# Exploring a nanobody interface, swap by swap

The target is a transglutaminase-like superfamily protein: MAPEISERIKLFKMVRDIPYYIAVNEGEQGYECVTKPEMLSKLLRATGLKTRDIVCYFKWEDLSLPKKLLKISHDNPETHGYIEVFIPETNKWVKVDPNWDSRIDHPKIPIAEWDGLTDTKLAVIPIKTLSPEESTAFNSQDVGDEREKYMERNLQFFKALNKWLRSIRKPI

The starting binder is a nanobody, numbered sequentially rather than by an antibody scheme: DVQLQESGGGLVQAGGSLRLSCAASGSSVFTILSGWWRQAPGKEREFVARIFIDGDAVLADSVKGRFTISIDSAENTLALQMNRLKPEDTAVYYCFAADFYDYWGQGTQVTVSS

Backbone model:
């Protein structure tokens, strides 16, 4: 039996509204485009829904971020993760992207709402989207030392992004 | 690492009651969504009940009115109260908890005799 639509929306909001945060310190827990979709996938699967991973490529410059932030060195293009959810009522896979939290108070940050049945907005503007099979393969790679190098290249950008997001959030 | 352990299973006559408990070792893992699934021999695993940390619960139609699910956050336990048991409730019952990680117990046998 498929979960009620209200339950799907509740789980989405619970994950979406964890403040978006890229871990920048050793051992720190992040809540961003890898972690949040993974968490939502597990929660929705626990209710009996099918999900699959989607990886896409995007450019930070295509987002409405402050110019000063974009001048800080960062990877381009970058990868972004979201999920697709199979909707029994319509027999379709729909895009579900829980990444930007709703406390972010900025008119050009695409905060997703989900009706439990159709696509959400995506957090980024994809320039290339991997197939579900390619996305699974991408997420299964052993990145080893490449993760540390990736973090070193992007560290100051992620710190600045986290700081900017914090400064524009509505109070609890 | 965190382990889930079920208890309270066993043999009971039809019409009877059992209370299943699921304890988490170490850290609390009943933080978002937790619940119970069951599997009878030769059948697919079947949803029984799930509960959000705020107390909202969903029960399978086959057990509504007979089963109750609850979380005791202080004891770090998940419970399933099963009343008016029927032979068709006979199954291995598995607890689960989901947040960033999936946690599943090893299962506990419930057998309901006629």
């Amino acid at each position: 039996m498929a979960p009620e639509i209200s339950e799907r929306i509740k789980l989405f909001k619970m994950v979406r509204d964890i403040p978006y945060y890229i871990a920048v310190n050793e051992g720190e827990q992040g809540y961003e485009c890898v972690t949040k979709p993974e968490m939502l996938s597990k929660l929705l699967r626990a209710t009996g829904l099918k999900t699959r991973d989607i990886v896409c490529y995007f450019k930070w410059e295509d987002l409405s971020l402050p110019k000063k932030l974009l001048k800080i060195s960062h990877d381009n293009p970058e990868t972004h993760g979201y999920i697709e959810v199979f909707i029994p009522e319509t027999n379709k896979w729909v895009k579900v992207d829980p990444n930007w939290d709703s406390r972010i108070d900025h008119p050009k940050i695409p905060i997703a709402e989900w009706d439990g049945l159709t696509d959400t907005k995506l957090a980024v503007i994809p320039i290339k989207t991997l197939s579900p099979e390619e996305s699974t393969a991408f997420n299964s790679q052993d990145v080893g030392d490449e993760r540390e190098k990736y973090m070193e290249r992007n560290l100051q950008f992620f710190k600045a992004l986290n700081k900017w997001l914090r400064s524009i959030r509505k109070p609890i | 690492d965190v382990q889930l352990q079920e208890s309270g299973g066993g043999l009971v006559q039809a019409g009877g009651s059992l209370r299943l408990s699921c304890a988490a070792s170490g850290s609390s893992v009943f933080t978002i969504l937790s619940g119970w699934w069951r599997q009878a021999p030769g059948k697919e695993r079947e949803f029984v009940a799930r509960i959000f940390i705020d107390g909202d619960a969903v029960l399978a139609d086959s057990v509504k009115g007979r089963f109750t699910i609850s979380i005791d956050s202080a004891e770090n336990t998940l419970a399933l109260q099963m009343n008016r048991l029927k032979p068709e409730d006979t199954a291995v019952y598995y607890c689960f908890a989901a947040d960033f990680y999936d946690y599943w117990g090893q299962g506990t046998q419930v057998t309901v005799s006629s």

Every structure and outcome here is a computational prediction, and none comes from a lab measurement.

## 1. What does D54R do in CDR2?

D54R is predicted to be very harmful. In the starting binder, D54 forms a salt bridge with the target's helical K10, but the mutant has no reliable pose. Arginine probably turns that attraction into repulsion.

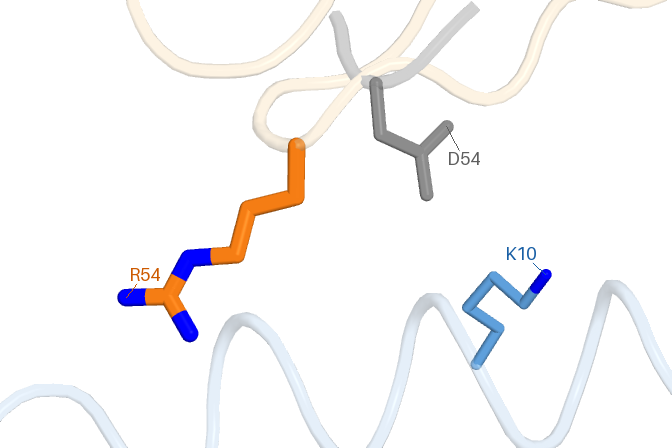
D54R near K10, with the old side chain in gray, the new one in orange and the target in blue. Dashes in these pictures mark polar contacts in a single prediction; the description keeps to bonds found in a majority of the models.

## 2. How do I32S and L33N fare in CDR1?

Together, I32S and L33N are computed to be strongly unfavorable. I32 ordinarily rests against the target's M14, M39 and L43, and L33 against L11 and L43. The mutant cannot be placed confidently, plausibly because polar side chains cover this greasy patch poorly.

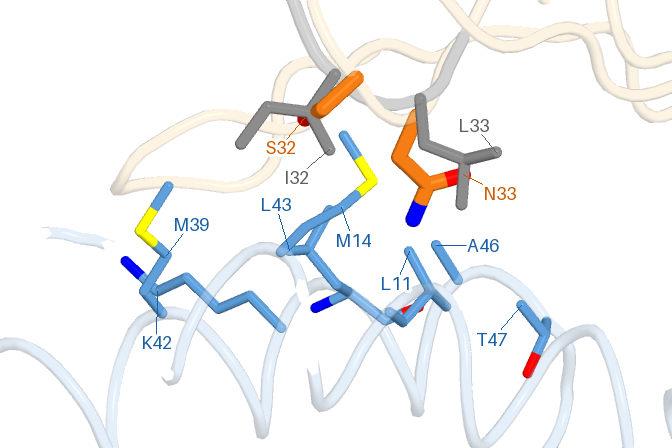
I32S and L33N overlaid on the earlier pose, near target L11, M14, M39 and L43.

## 3. What happens with D56G?

D56G makes the nanobody less likely to bind, by the model. D56 in CDR2 supplies a second salt bridge to the target's K10. Glycine has no side chain to offer, and the pose becomes uncertain, suggesting that both aspartates contribute.

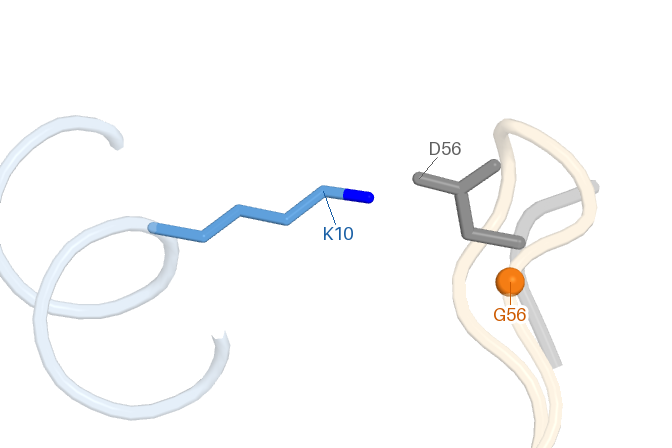
D56G beside target K10.

## 4. What about L33Q with S34A?

The L33Q and S34A mutant is predicted to fare far worse, and it finds no dependable pose. S34 has no consistent target contact to lose, so suspicion falls on putting polar glutamine beside the target's L11 and L43. The pair does not isolate that effect.

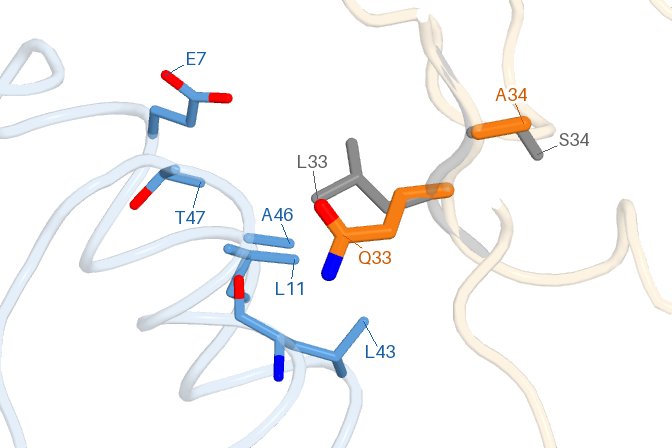
L33Q and S34A on the earlier pose, near target L11, L43 and A46.

## 5. Where does F52L lead?

F52L is predicted to be very helpful, and this mutant becomes the working design. In CDR2, F52 lies against the target's E7, K10, L11 and M14, and leucine keeps all but M14. The binder's I32 also leaves M14, while L33 trades target L43 for A46.

A smaller, flexible hydrophobe may fit this helix better, though the contacts alone don't explain the gain.

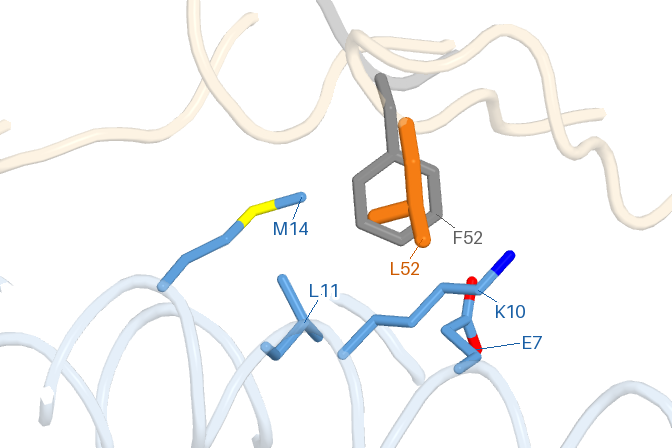
F52L among target E7, K10, L11 and M14.

## 6. What do D99N and F100L do in CDR3?

D99N with F100L is computed to be favorable, and both swaps join the working design. D99 only brushes the target's M39, K42 and L43, and neutral asparagine brushes just M39 and L43. F100 reaches target Q29, T35 and M39, whereas leucine keeps only Q29, in a loop.

Elsewhere, binder L33 returns from A46 to L43, I53 picks up M14, and D102 loses its packing against K42. The gain could come from either swap or from this resettling.

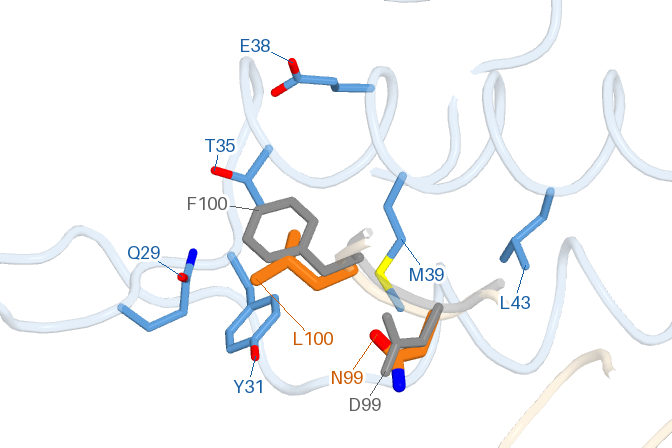
D99N and F100L near target Q29, T35, M39 and L43.

## 7. How does I32F pair with V58M?

By the model, I32F with V58M is much less likely to bind. In the working design, I32 sits against the target's L43, while V58 in CDR2 grazes E7. The mutant has no convincing pose. The ring may crowd the interface, but methionine could also be responsible.

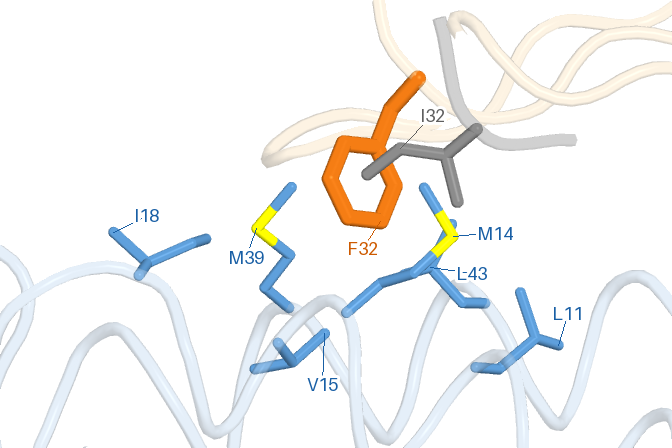
I32F near target L11, M14, M39 and L43.

## 8. What does L33H change?

L33H alone is predicted to be severely harmful. Leucine nestles against the target's L43, but with histidine the model cannot settle on a placement. A flat, polar ring seems a poor substitute in this hydrophobic contact.

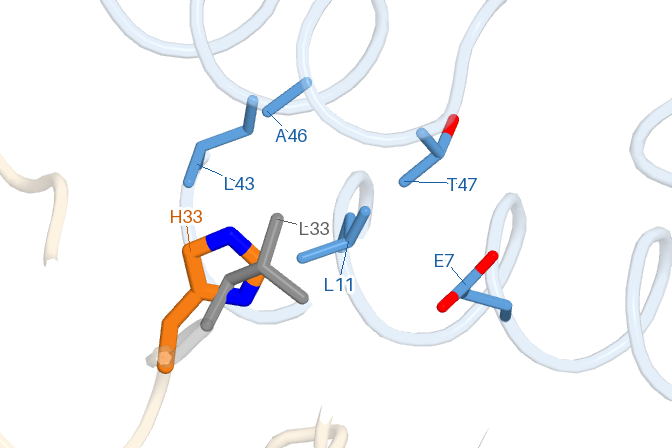
L33H superimposed on the earlier pose, near target L11, L43 and A46.

## 9. What comes of I32V and L52R?

I32V plus L52R is computed to be highly unfavorable, and the pose is no longer trustworthy. Valine shortens the side chain that meets the target's L43. Arginine replaces a leucine lying along target E7, K10 and L11, bringing positive charge near the lysine. Either could hurt.

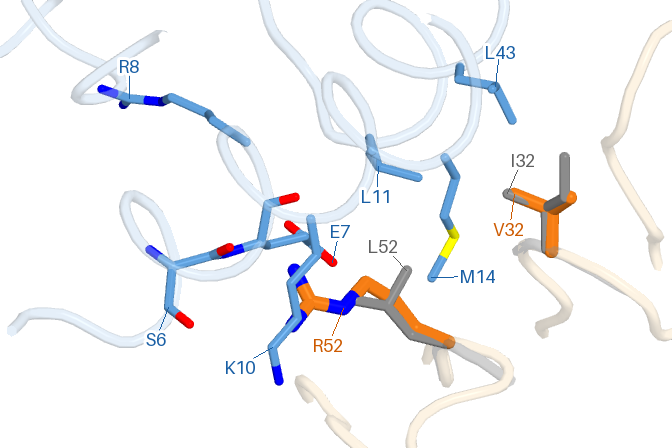
I32V and L52R on the earlier pose, near target E7, K10, L11 and L43.

## 10. How about L52P with N99L?

The model finds the L52P and N99L mutant far less likely to bind, with no firm placement. N99 merely skims the target's M39 and L43, whereas L52 presses against E7, K10 and L11. Proline might shorten that reach and distort CDR2, though the swaps aren't tested separately.

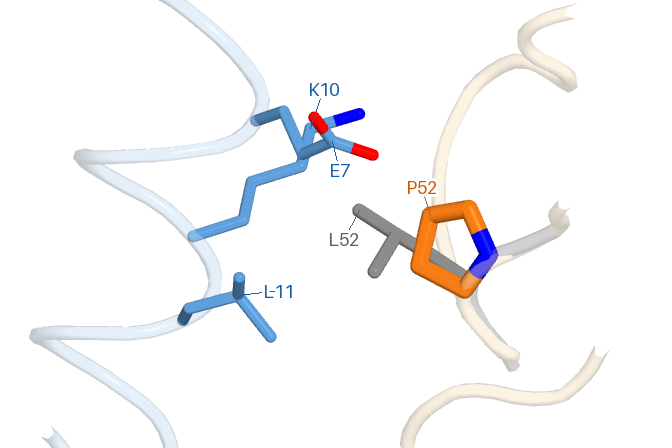
L52P laid over the earlier pose, beside target E7, K10 and L11.

## 11. What is the effect of I53S?

I53S is predicted to be harmless but no better, so the working design keeps isoleucine. I53 in CDR2 leans on the target's M14, which serine hardly reaches. That hydrophobic contact appears dispensable.

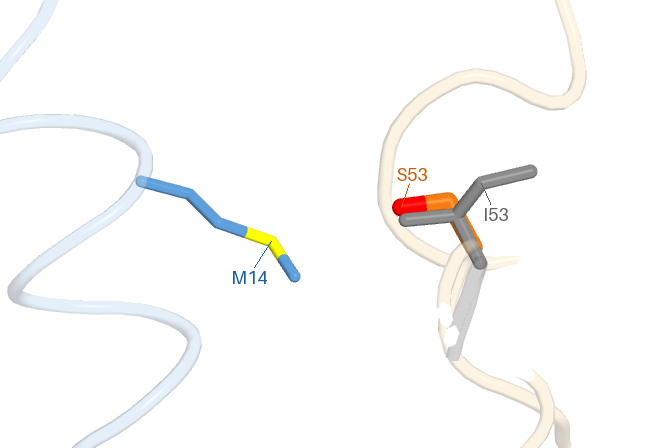
I53S next to target M14.

## 12. What does N99Y bring?

N99Y is computed to be unfavorable. Asparagine has only glancing contact with the target's M39 and L43, while tyrosine settles onto M39, as does the binder's L100. The added contacts don't explain the decline, but they show that more packing need not mean a better prediction.

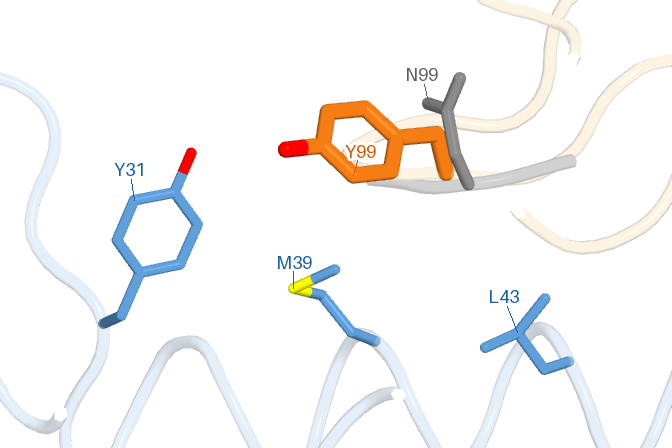
N99Y near target Y31, M39 and L43.

## 13. How do L33F and A98W combine?

Combining L33F and A98W is predicted to be very harmful. L33 rests on the target's L43, and A98 in CDR3 just reaches the same residue. Two large rings may overfill this space, which would account for the lack of a credible pose.

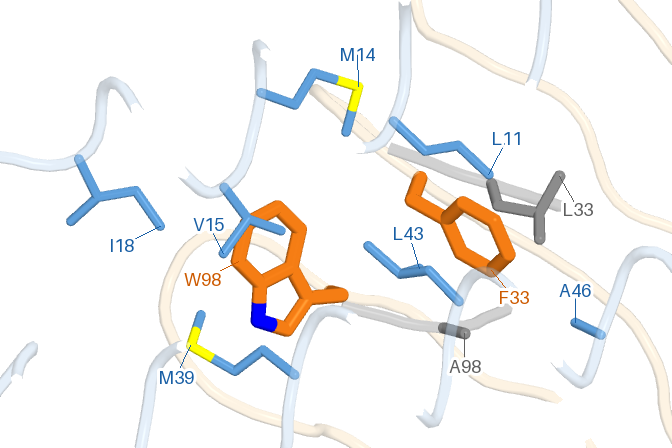
L33F and A98W around target L11, M39, L43 and A46.

## 14. What follows from A98V and D102E?

With A98V and D102E, the nanobody is much more likely to bind, by the model, and both swaps enter the working design. Where A98 grazes the target's L43, valine fits against both K42 and L43. Glutamate, one carbon longer than aspartate, turns a faint contact with K42 into real packing.

The binder's L100 also gains a backbone hydrogen bond to K42, while F96 loses its packing on A46. Modest extra reach seems to suit this helix, though neither swap can take sole credit.

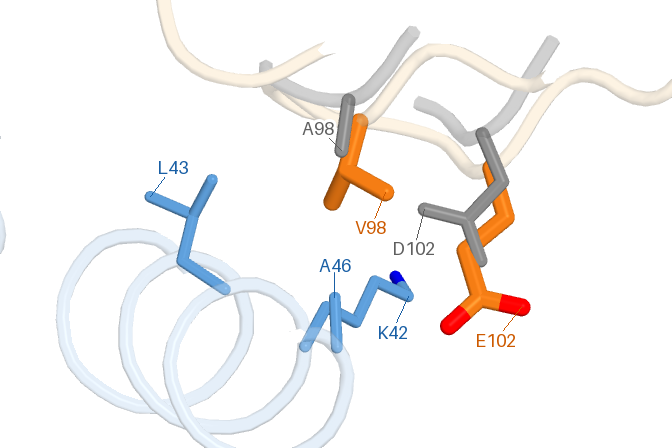
A98V and D102E beside target K42, L43 and A46.

## 15. What happens with D54Y and N99F?

D54Y with N99F is predicted to be harmful. Tyrosine gives up the salt bridge to the target's K10 and lies on M14, which binder I53 no longer packs against. Phenylalanine firms up asparagine's faint contact with target M39, but L100 loses its backbone hydrogen bond to K42. The new packing apparently fails to repay the lost polar interactions.

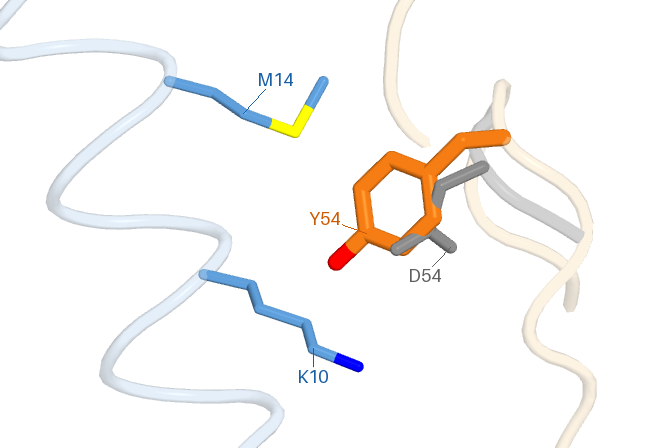
D54Y near target K10 and M14.

## 16. What do L100I and Y101F offer?

L100I and Y101F are computed to be about neutral together, and neither is kept. Isoleucine retains leucine's contact with the target's Q29 and its backbone hydrogen bond to K42, adding Y31, T35 and M39. Position 101 stays marginal, brushing target K42 instead of Q29. The broader footprint brings no clear predicted gain.

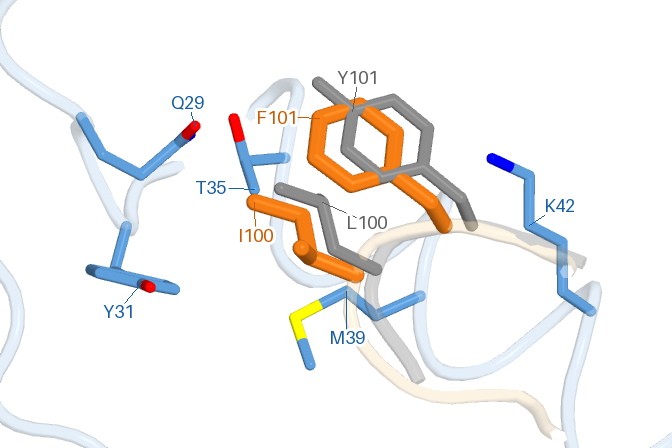
L100I and Y101F near target Q29, Y31, T35, M39 and K42.

## 17. What does L33N do by itself?

On its own, L33N is computed to be strongly unfavorable. Leucine's packing against the target's L43 gives way to an uncertain pose. Asparagine is similar in size but polar, which suggests that this position needs hydrophobic character.

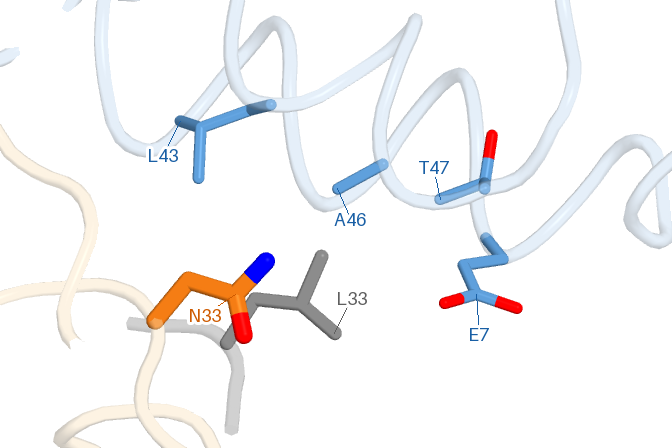
L33N near target E7, L43, A46 and T47.

## What does this target want from a binder?

The best design is mutant 14, carrying F52L, A98V, D99N, F100L and D102E. It has a confidently modelled interface and is predicted to be far more likely to bind than the start.

Its sequence is: DVQLQESGGGLVQAGGSLRLSCAASGSSVFTILSGWWRQAPGKEREFVARILIDGDAVLADSVKGRFTISIDSAENTLALQMNRLKPEDTAVYYCFAVNLYEYWGQGTQVTVSS

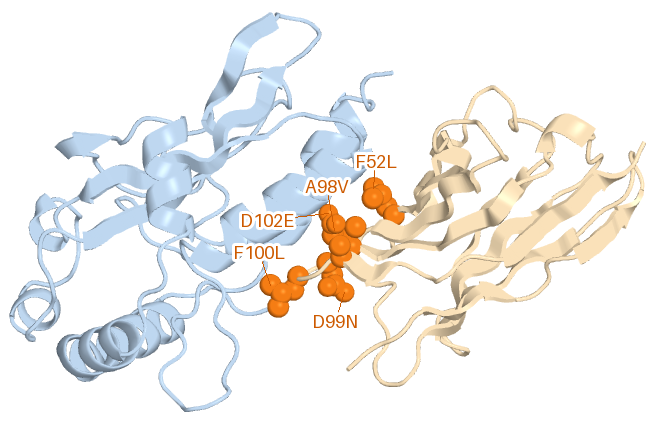
The final complex, with the target in pale blue, the binder in pale orange and the side chains that differ from the start as orange spheres.

Along the target's E7 to M14 helix, the predictions favor acidic D54 and D56 bridging to K10, and leucine over phenylalanine at binder position 52, against K10 and L11. Binder R50, never swapped, forms a salt bridge with E7 and touches T47.

Around the target's K42 and L43, they favor medium-sized aliphatic side chains: I32, V98 and especially L33. The evidence for I32 and V98 comes only from paired swaps. Binder E102 lies against K42, and position 100 hydrogen-bonds to it through the backbone, with either leucine or isoleucine. Position 53 tolerates serine.

The predictions argue against removing either acid beside the target's K10, making binder position 33 polar, or putting aromatic rings at 33 or 99. Mutants with rings at 32 or 98, or with arginine or proline at 52, also fare poorly, though always alongside another swap. Overall, the model prefers matched charges and a close aliphatic fit to added bulk.